Reading the interface between a nanobody and UbiT

The target is UbiT, an accessory factor in anaerobic ubiquinone biosynthesis, from an unclassified Pseudoalteromonas.

Target sequence: MKNYLESSIKNGLAILPIMGSKLLAAMPNVVQKAPLQQVLNYVFREELGTGELEFLAGRILKLEVTDLHHCWYIGLIQGSLKIIEGPHFDVEFKGQLNDFIRLSAGRADPDQLFFNRRLAIAGDTELGLEIKSCLENLDPQNLPKPLHWLSQSHCNLLEKYGFDL

Starting nanobody: QVQLQESGGGLVQAGSSLRLACAATGSILRIDTMGWYRQAPGKQRGMVAIIRENGRTKYADSVKGRFTISRDNAKNTVYLQMNSLKPEDTATYYCHALPIVRAGGESVLDPYWGQGTQVTVSS

The site is largely helical, with a short strand and adjoining loops. It combines nonpolar side chains (Phe114, Phe115, Ile121, Leu129) with acidic ones (Asp109, Asp111, Glu126, Glu136) and basic ones (Arg117, Lys132). Numbering is sequential along each chain, with no antibody scheme applied. However plausible they look, all structures and binding effects here are computed rather than measured.

Each candidate is built from, and compared with, the best sequence so far, called the working design. Substitutions are always in the nanobody.

The first candidate combines Val108Trp and Asp110Leu in CDR3, where Val108 rests on the target's Ala122 and Asp110 forms a salt bridge with its Arg117. The calculation strongly disfavors the pair, and no reliable complex emerges. Leucine cannot pair with a charge and tryptophan may be too bulky, so either could be responsible.

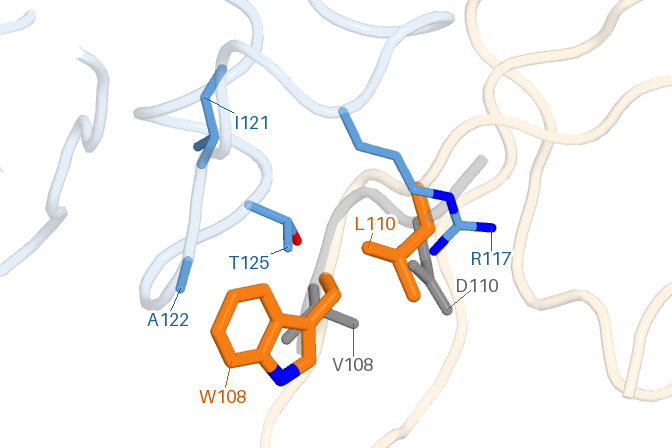
Val108Trp and Asp110Leu near target Arg117, Ile121, Ala122 and Thr125, with old side chains gray, new ones orange and target residues blue. The close-ups each come from a single predicted structure, whose polar contacts are dashed; the description keeps to bonds found in a majority of the models.

In CDR1, Asp32Gln comes with Thr33Tyr. Asp32 pairs with target Lys132 and touches Leu129, though it lies near the like charges of Asp111 and Glu136; Thr33 hydrogen-bonds to Asp111 and contacts Phe115. This candidate ranks far worse. Its placement is uncertain, but the lost charge pair or a crowding ring could outweigh any relief from repulsion.

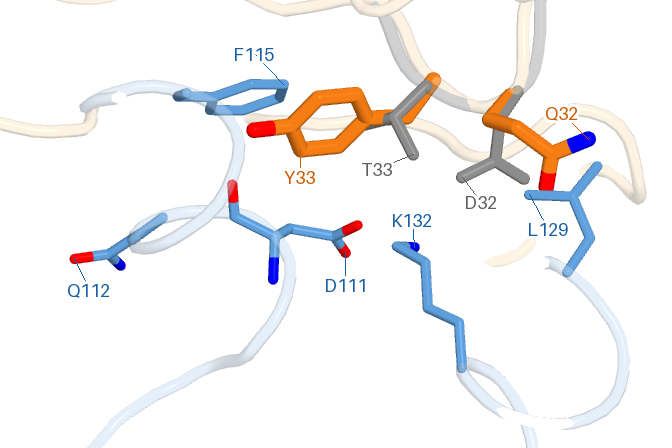
Asp32Gln and Thr33Tyr laid onto the earlier pose, with target Asp111, Phe115 and Lys132.

Ile100Val and Ser107Asn alter CDR3. Ile100 lies against target Thr125 and Leu129, while Ser107 touches Thr125 and makes a backbone hydrogen bond with Gly123. The pair is predicted to improve binding and enters the working design. Val100 keeps only Thr125, Asn107 preserves the serine's contacts, and the binder's Pro111 now reaches Phe114. The loop may settle better, though neither substitution can be credited alone.

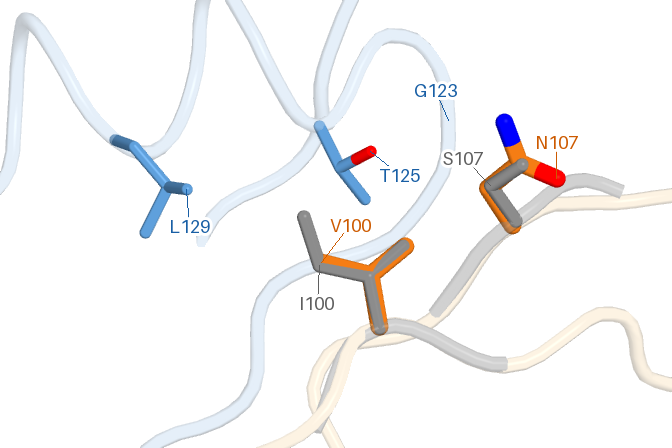
Ile100Val and Ser107Asn with target Gly123, Thr125 and Leu129.

Next come Arg30Glu and Asp110Tyr. Arg30, in CDR1, pairs with target Glu126 and touches Leu129, and Asp110 pairs with Arg117. The change is predicted to be severely damaging. No dependable pose remains, plausibly because both charge pairs are removed and Glu30 would face another acid.

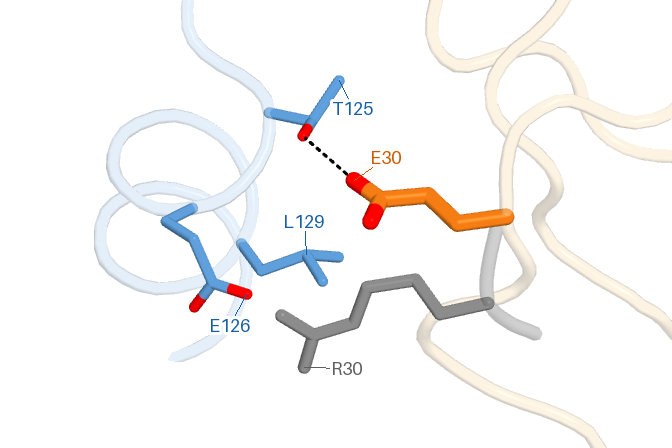
Arg30Glu beside target Thr125, Glu126 and Leu129.

Thr33Ile and Arg52Trp both replace partners of target Asp111: Thr33 hydrogen-bonds to it, and Arg52 in CDR2 forms salt bridges with it and Glu136. Binding is predicted to be much worse, and the nanobody cannot be placed with confidence. Nonpolar side chains probably leave these acids poorly satisfied.

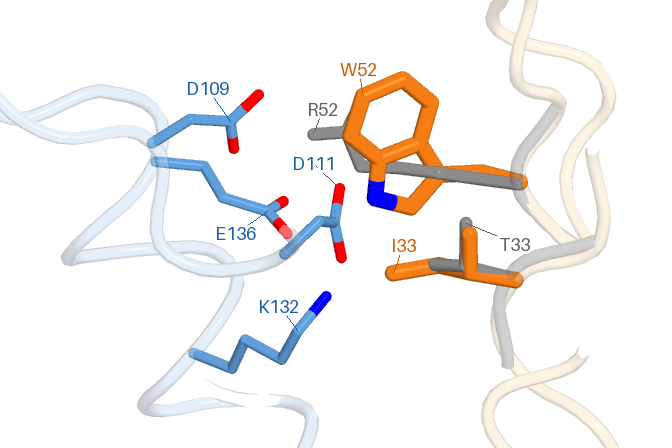
Thr33Ile and Arg52Trp laid onto the earlier pose, with target Asp109, Asp111, Lys132 and Glu136.

Asp32Glu lengthens the partner of target Lys132, and Ile50Ala shortens a CDR2 residue lying against Asp111. The candidate ranks far below the working design. Glu32 touches Leu129 but loses the salt bridge, Ala50 makes no lasting contact, and the binder's Thr33 lets go of Asp111. Keeping the charge seems insufficient when the local geometry changes.

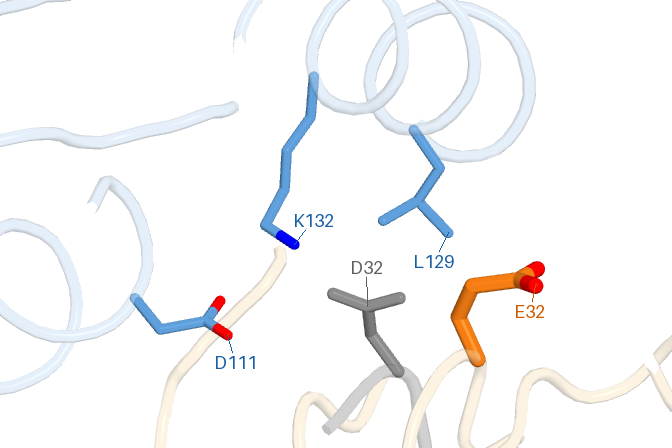
Asp32Glu with target Asp111, Leu129 and Lys132.

Asp32Met and Arg52Tyr replace the residues paired with target Lys132 and with Asp111 and Glu136, respectively. The calculation disfavors this heavily and finds no convincing pose. Neutral side chains presumably cannot serve this cluster of charges.

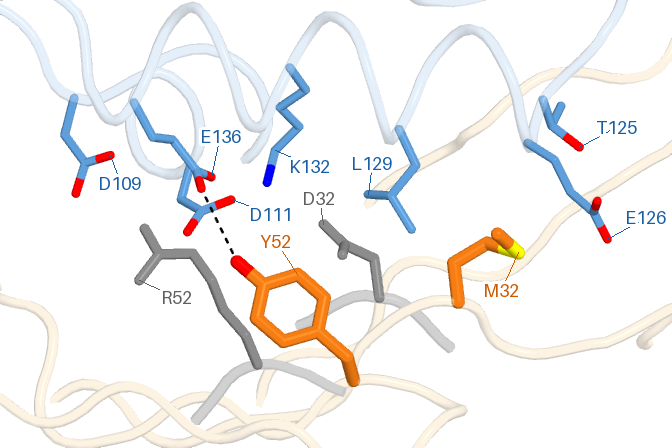
Asp32Met and Arg52Tyr among target Asp111, Leu129, Lys132 and Glu136.

Thr33Ser trims a methyl group beside target Asp111, while Pro111Arg replaces a CDR3 proline that touches Phe114, Phe115 and Arg117. Together they are predicted to impair binding greatly, leaving the binding mode unresolved. Proline seems the likelier loss, since arginine frees the backbone and brings positive charge toward Arg117, but the effects are not separated.

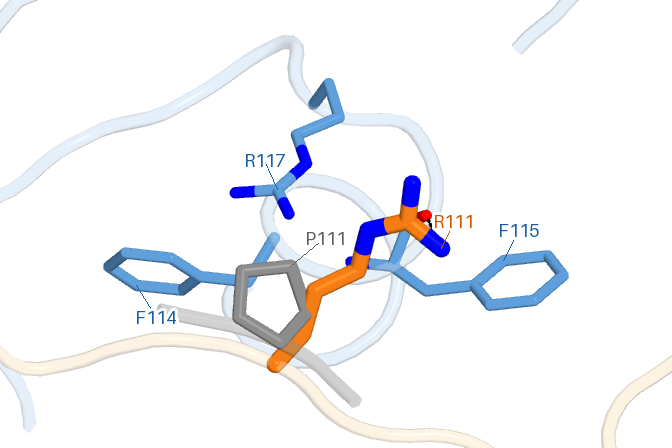
Pro111Arg with target Phe114, Phe115 and Arg117.

Ala103Arg and Gly104Arg change CDR3 positions with no persistent target contact. This candidate ranks much worse. Arg103 approaches target Arg117, Arg104 finds no partner, and the binder loses its Arg52 bridge to Asp111 and its Leu109 contact with Phe114. Repulsion, or the loss of a flexible glycine, may displace the loop.

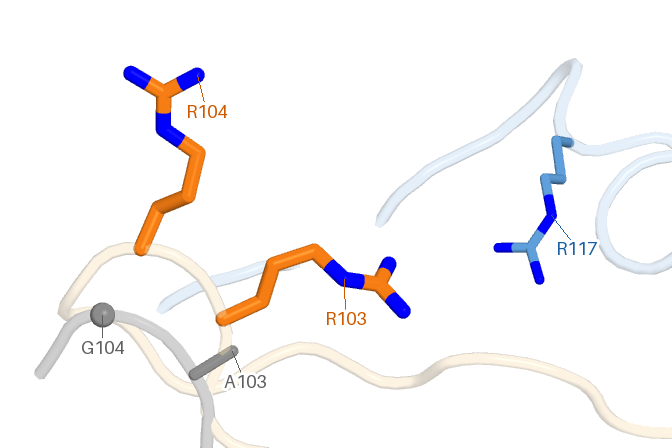
Ala103Arg and Gly104Arg with target Arg117.

Ile31Val in CDR1 and Glu53Arg in CDR2 also alter residues without a stable contact. The pair is predicted to be advantageous and is carried forward. Val31 stays clear of the target, and Arg53 only grazes Leu129. Elsewhere, the binder's Arg52 gains a salt bridge to Asp109 and Leu109 reaches Lys132, although Trp113 leaves Phe115. A more positive CDR2 may suit the target's acids, but Val31 could also contribute.

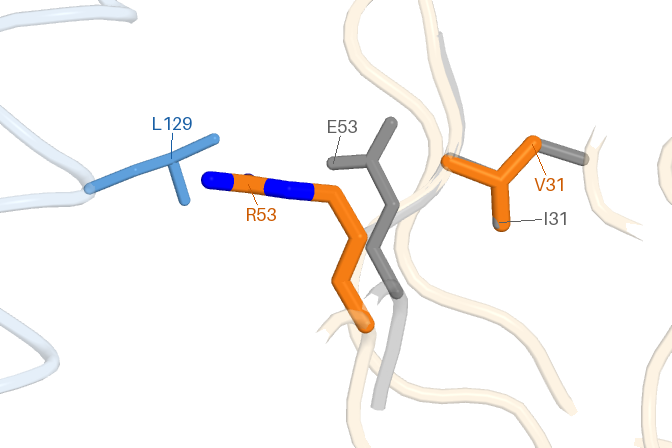
Glu53Arg and Ile31Val with target Leu129.

Arg53Tyr and Val100Thr replace a light contact with target Leu129 and a packing contact with Thr125. Binding is predicted to be far worse, with no trustworthy pose. Threonine resembles valine in shape, so its polarity, or the charge lost at 53, may be the cause.

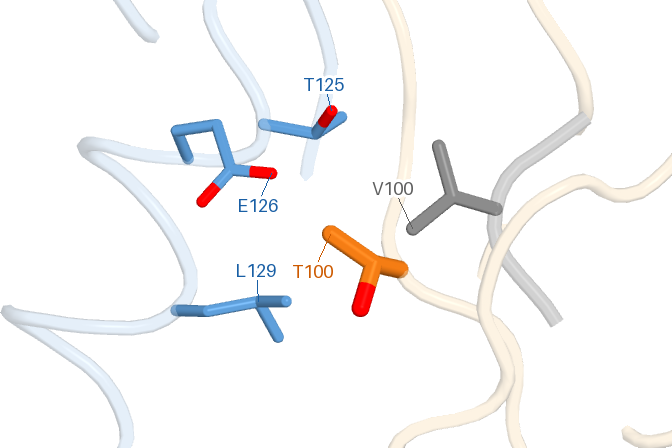
Val100Thr laid onto the earlier pose, with target Thr125, Glu126 and Leu129.

Arg52Glu, on its own, reverses the charge that pairs with target Asp109, Asp111 and Glu136. It is predicted to be highly damaging. The salt bridges vanish, Glu52 sits near the like charge of Glu136, and some CDR3 packing is lost too. This is the clearest evidence that the acidic patch favors a positive partner.

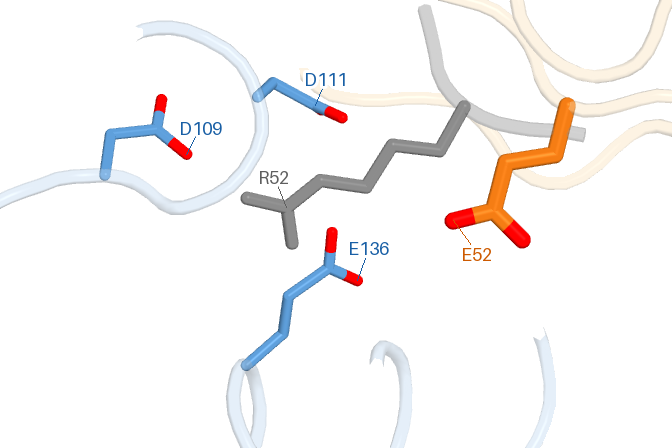
Arg52Glu with target Asp109, Asp111 and Glu136.

Glu106Val changes a CDR3 residue that just brushes target Ala122 and Gly123. It ranks better and joins the working design. Val106 has no regular target contact, so the contacts do not explain the gain; shedding a negative charge might help.

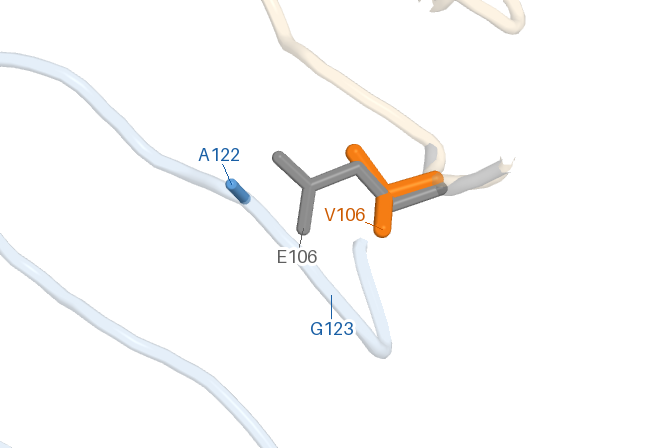
Glu106Val beside target Ala122 and Gly123.

Asp32Gly removes the side chain paired with target Lys132, and Ile50Thr alters a residue now in faint contact with Asp109 and Asp111. The calculation strongly disfavors the combination and gives no secure placement. Every replacement of Asp32 so far ranks far worse, suggesting that aspartate fits here, though each comes with another substitution.

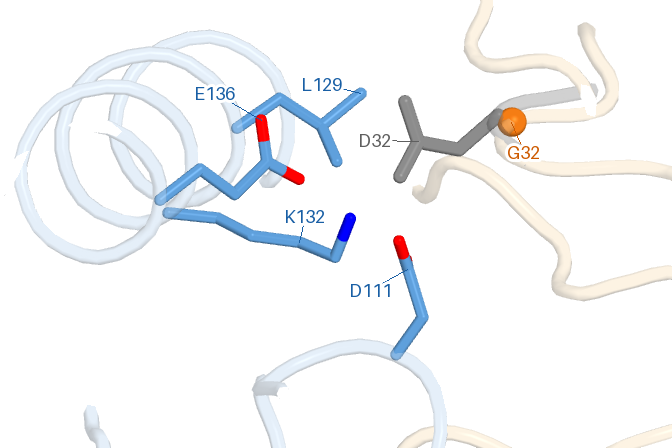
Asp32Gly laid onto the earlier pose, with target Asp111, Leu129, Lys132 and Glu136.

Arg30Lys is joined by Met34Trp in CDR1. Arg30 contacts target Glu126 and Leu129, whereas Met34 has no steady partner there. The candidate ranks worse. Lys30 retains the salt bridge and the Leu129 contact, and Trp34 stays off the target, so the cost may come from a bulky ring within the nanobody itself.

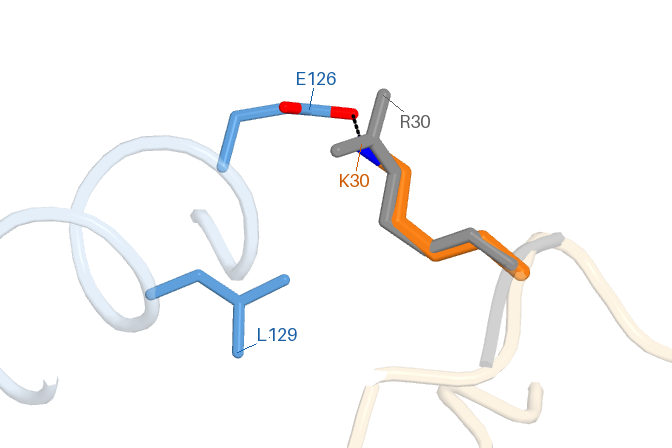
Arg30Lys with target Glu126 and Leu129.

In CDR3, Leu98Phe enlarges a residue lying against target Phe114 and Phe115, and Asn107Ser restores the original neighbor of Gly123 and Thr125. The pair is predicted to impair binding severely, and no clear pose is found. Since the starting design accommodates serine, crowding by Phe98 is the likelier cause.

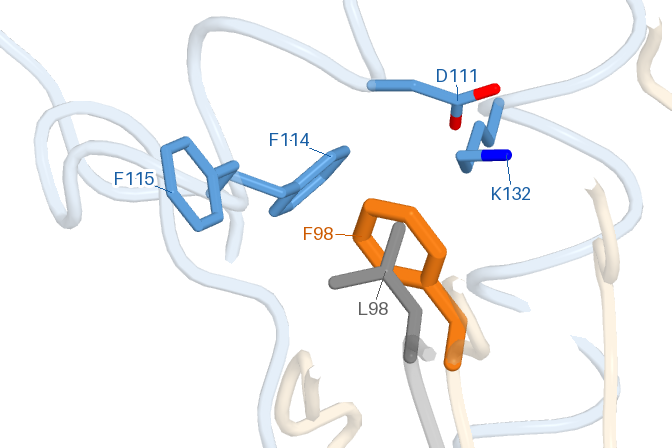
Leu98Phe with target Asp111, Phe114, Phe115 and Lys132.

Arg52Tyr and Asp110Gln replace the partners of the target's acidic patch and of its Arg117. This candidate ranks far worse, again without a reliable complex. Both new side chains can hydrogen-bond, which apparently does not make up for the missing charges.

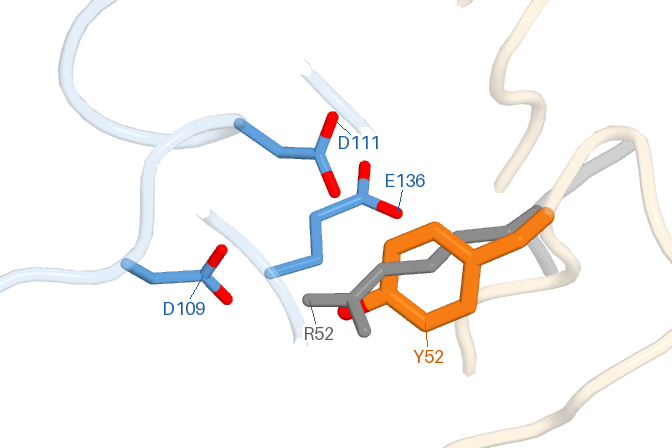
Arg52Tyr with target Asp109, Asp111 and Glu136.

Arg30Lys now accompanies Pro99Val. Arg30 pairs with target Glu126 and touches Leu129, while Pro99 in CDR3 makes no sustained contact. The calculation favors the pair, and it becomes the working design. Lys30 keeps both interactions, and Val99 adds none, though it may relax the loop backbone. The contrast with the other Lys30 candidate suggests that the accompanying substitution decides the outcome.

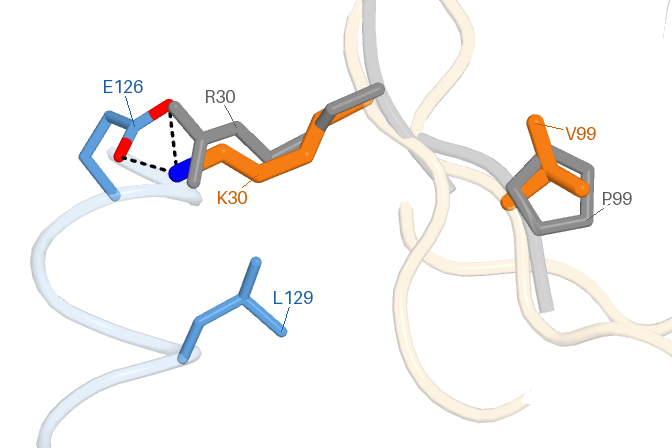
Arg30Lys and Pro99Val with target Glu126 and Leu129.

This design is the best overall, ranking far better than the start and having a confidently predicted interface. It carries Arg30Lys, Ile31Val, Glu53Arg, Pro99Val, Ile100Val, Glu106Val and Ser107Asn.

Final nanobody: QVQLQESGGGLVQAGSSLRLACAATGSILKVDTMGWYRQAPGKQRGMVAIIRRNGRTKYADSVKGRFTISRDNAKNTVYLQMNSLKPEDTATYYCHALVVVRAGGVNVLDPYWGQGTQVTVSS

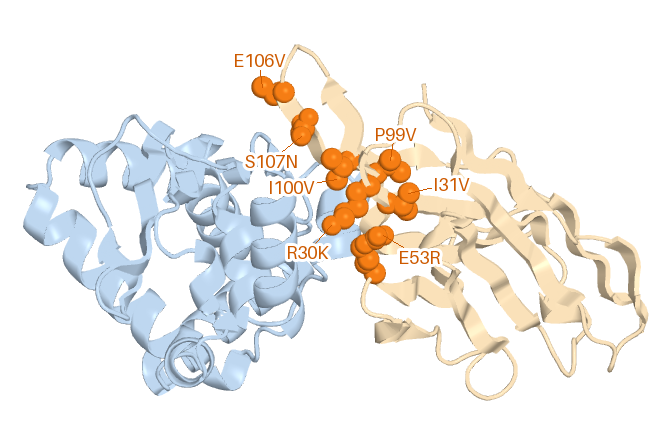
The final complex, target pale blue and binder pale orange, with side chains that differ from the start as orange spheres.

The predictions favor a binder that matches this target's charges locally. The best-supported requirement is a positive residue at binder position 52, here arginine, facing target Asp109, Asp111 and Glu136. Paired substitutions also point to arginine or lysine at 30 for Glu126, aspartate at 32 for Lys132, threonine at 33 for Asp111, and aspartate at 110 for Arg117.

The target's nonpolar surface is met by aliphatic side chains of moderate size: binder Leu98 and Pro111 at the phenylalanines, Val100 on Thr125, and Val108 on Ala122. Binder Tyr37 and His96 against Phe115, Lys58 against Asp109, and Leu109 against Phe114 and Ile121 persist but are never varied. Backbone hydrogen bonds from positions 107 and 109 tie CDR3 to target Gly123 and Ile121.

The calculation disfavors candidates that remove salt bridges, put aromatic rings at contact positions, or bring positive charge near Arg117. It favors modest changes at the margins that leave the central charge pairs and backbone hydrogen bonds in place.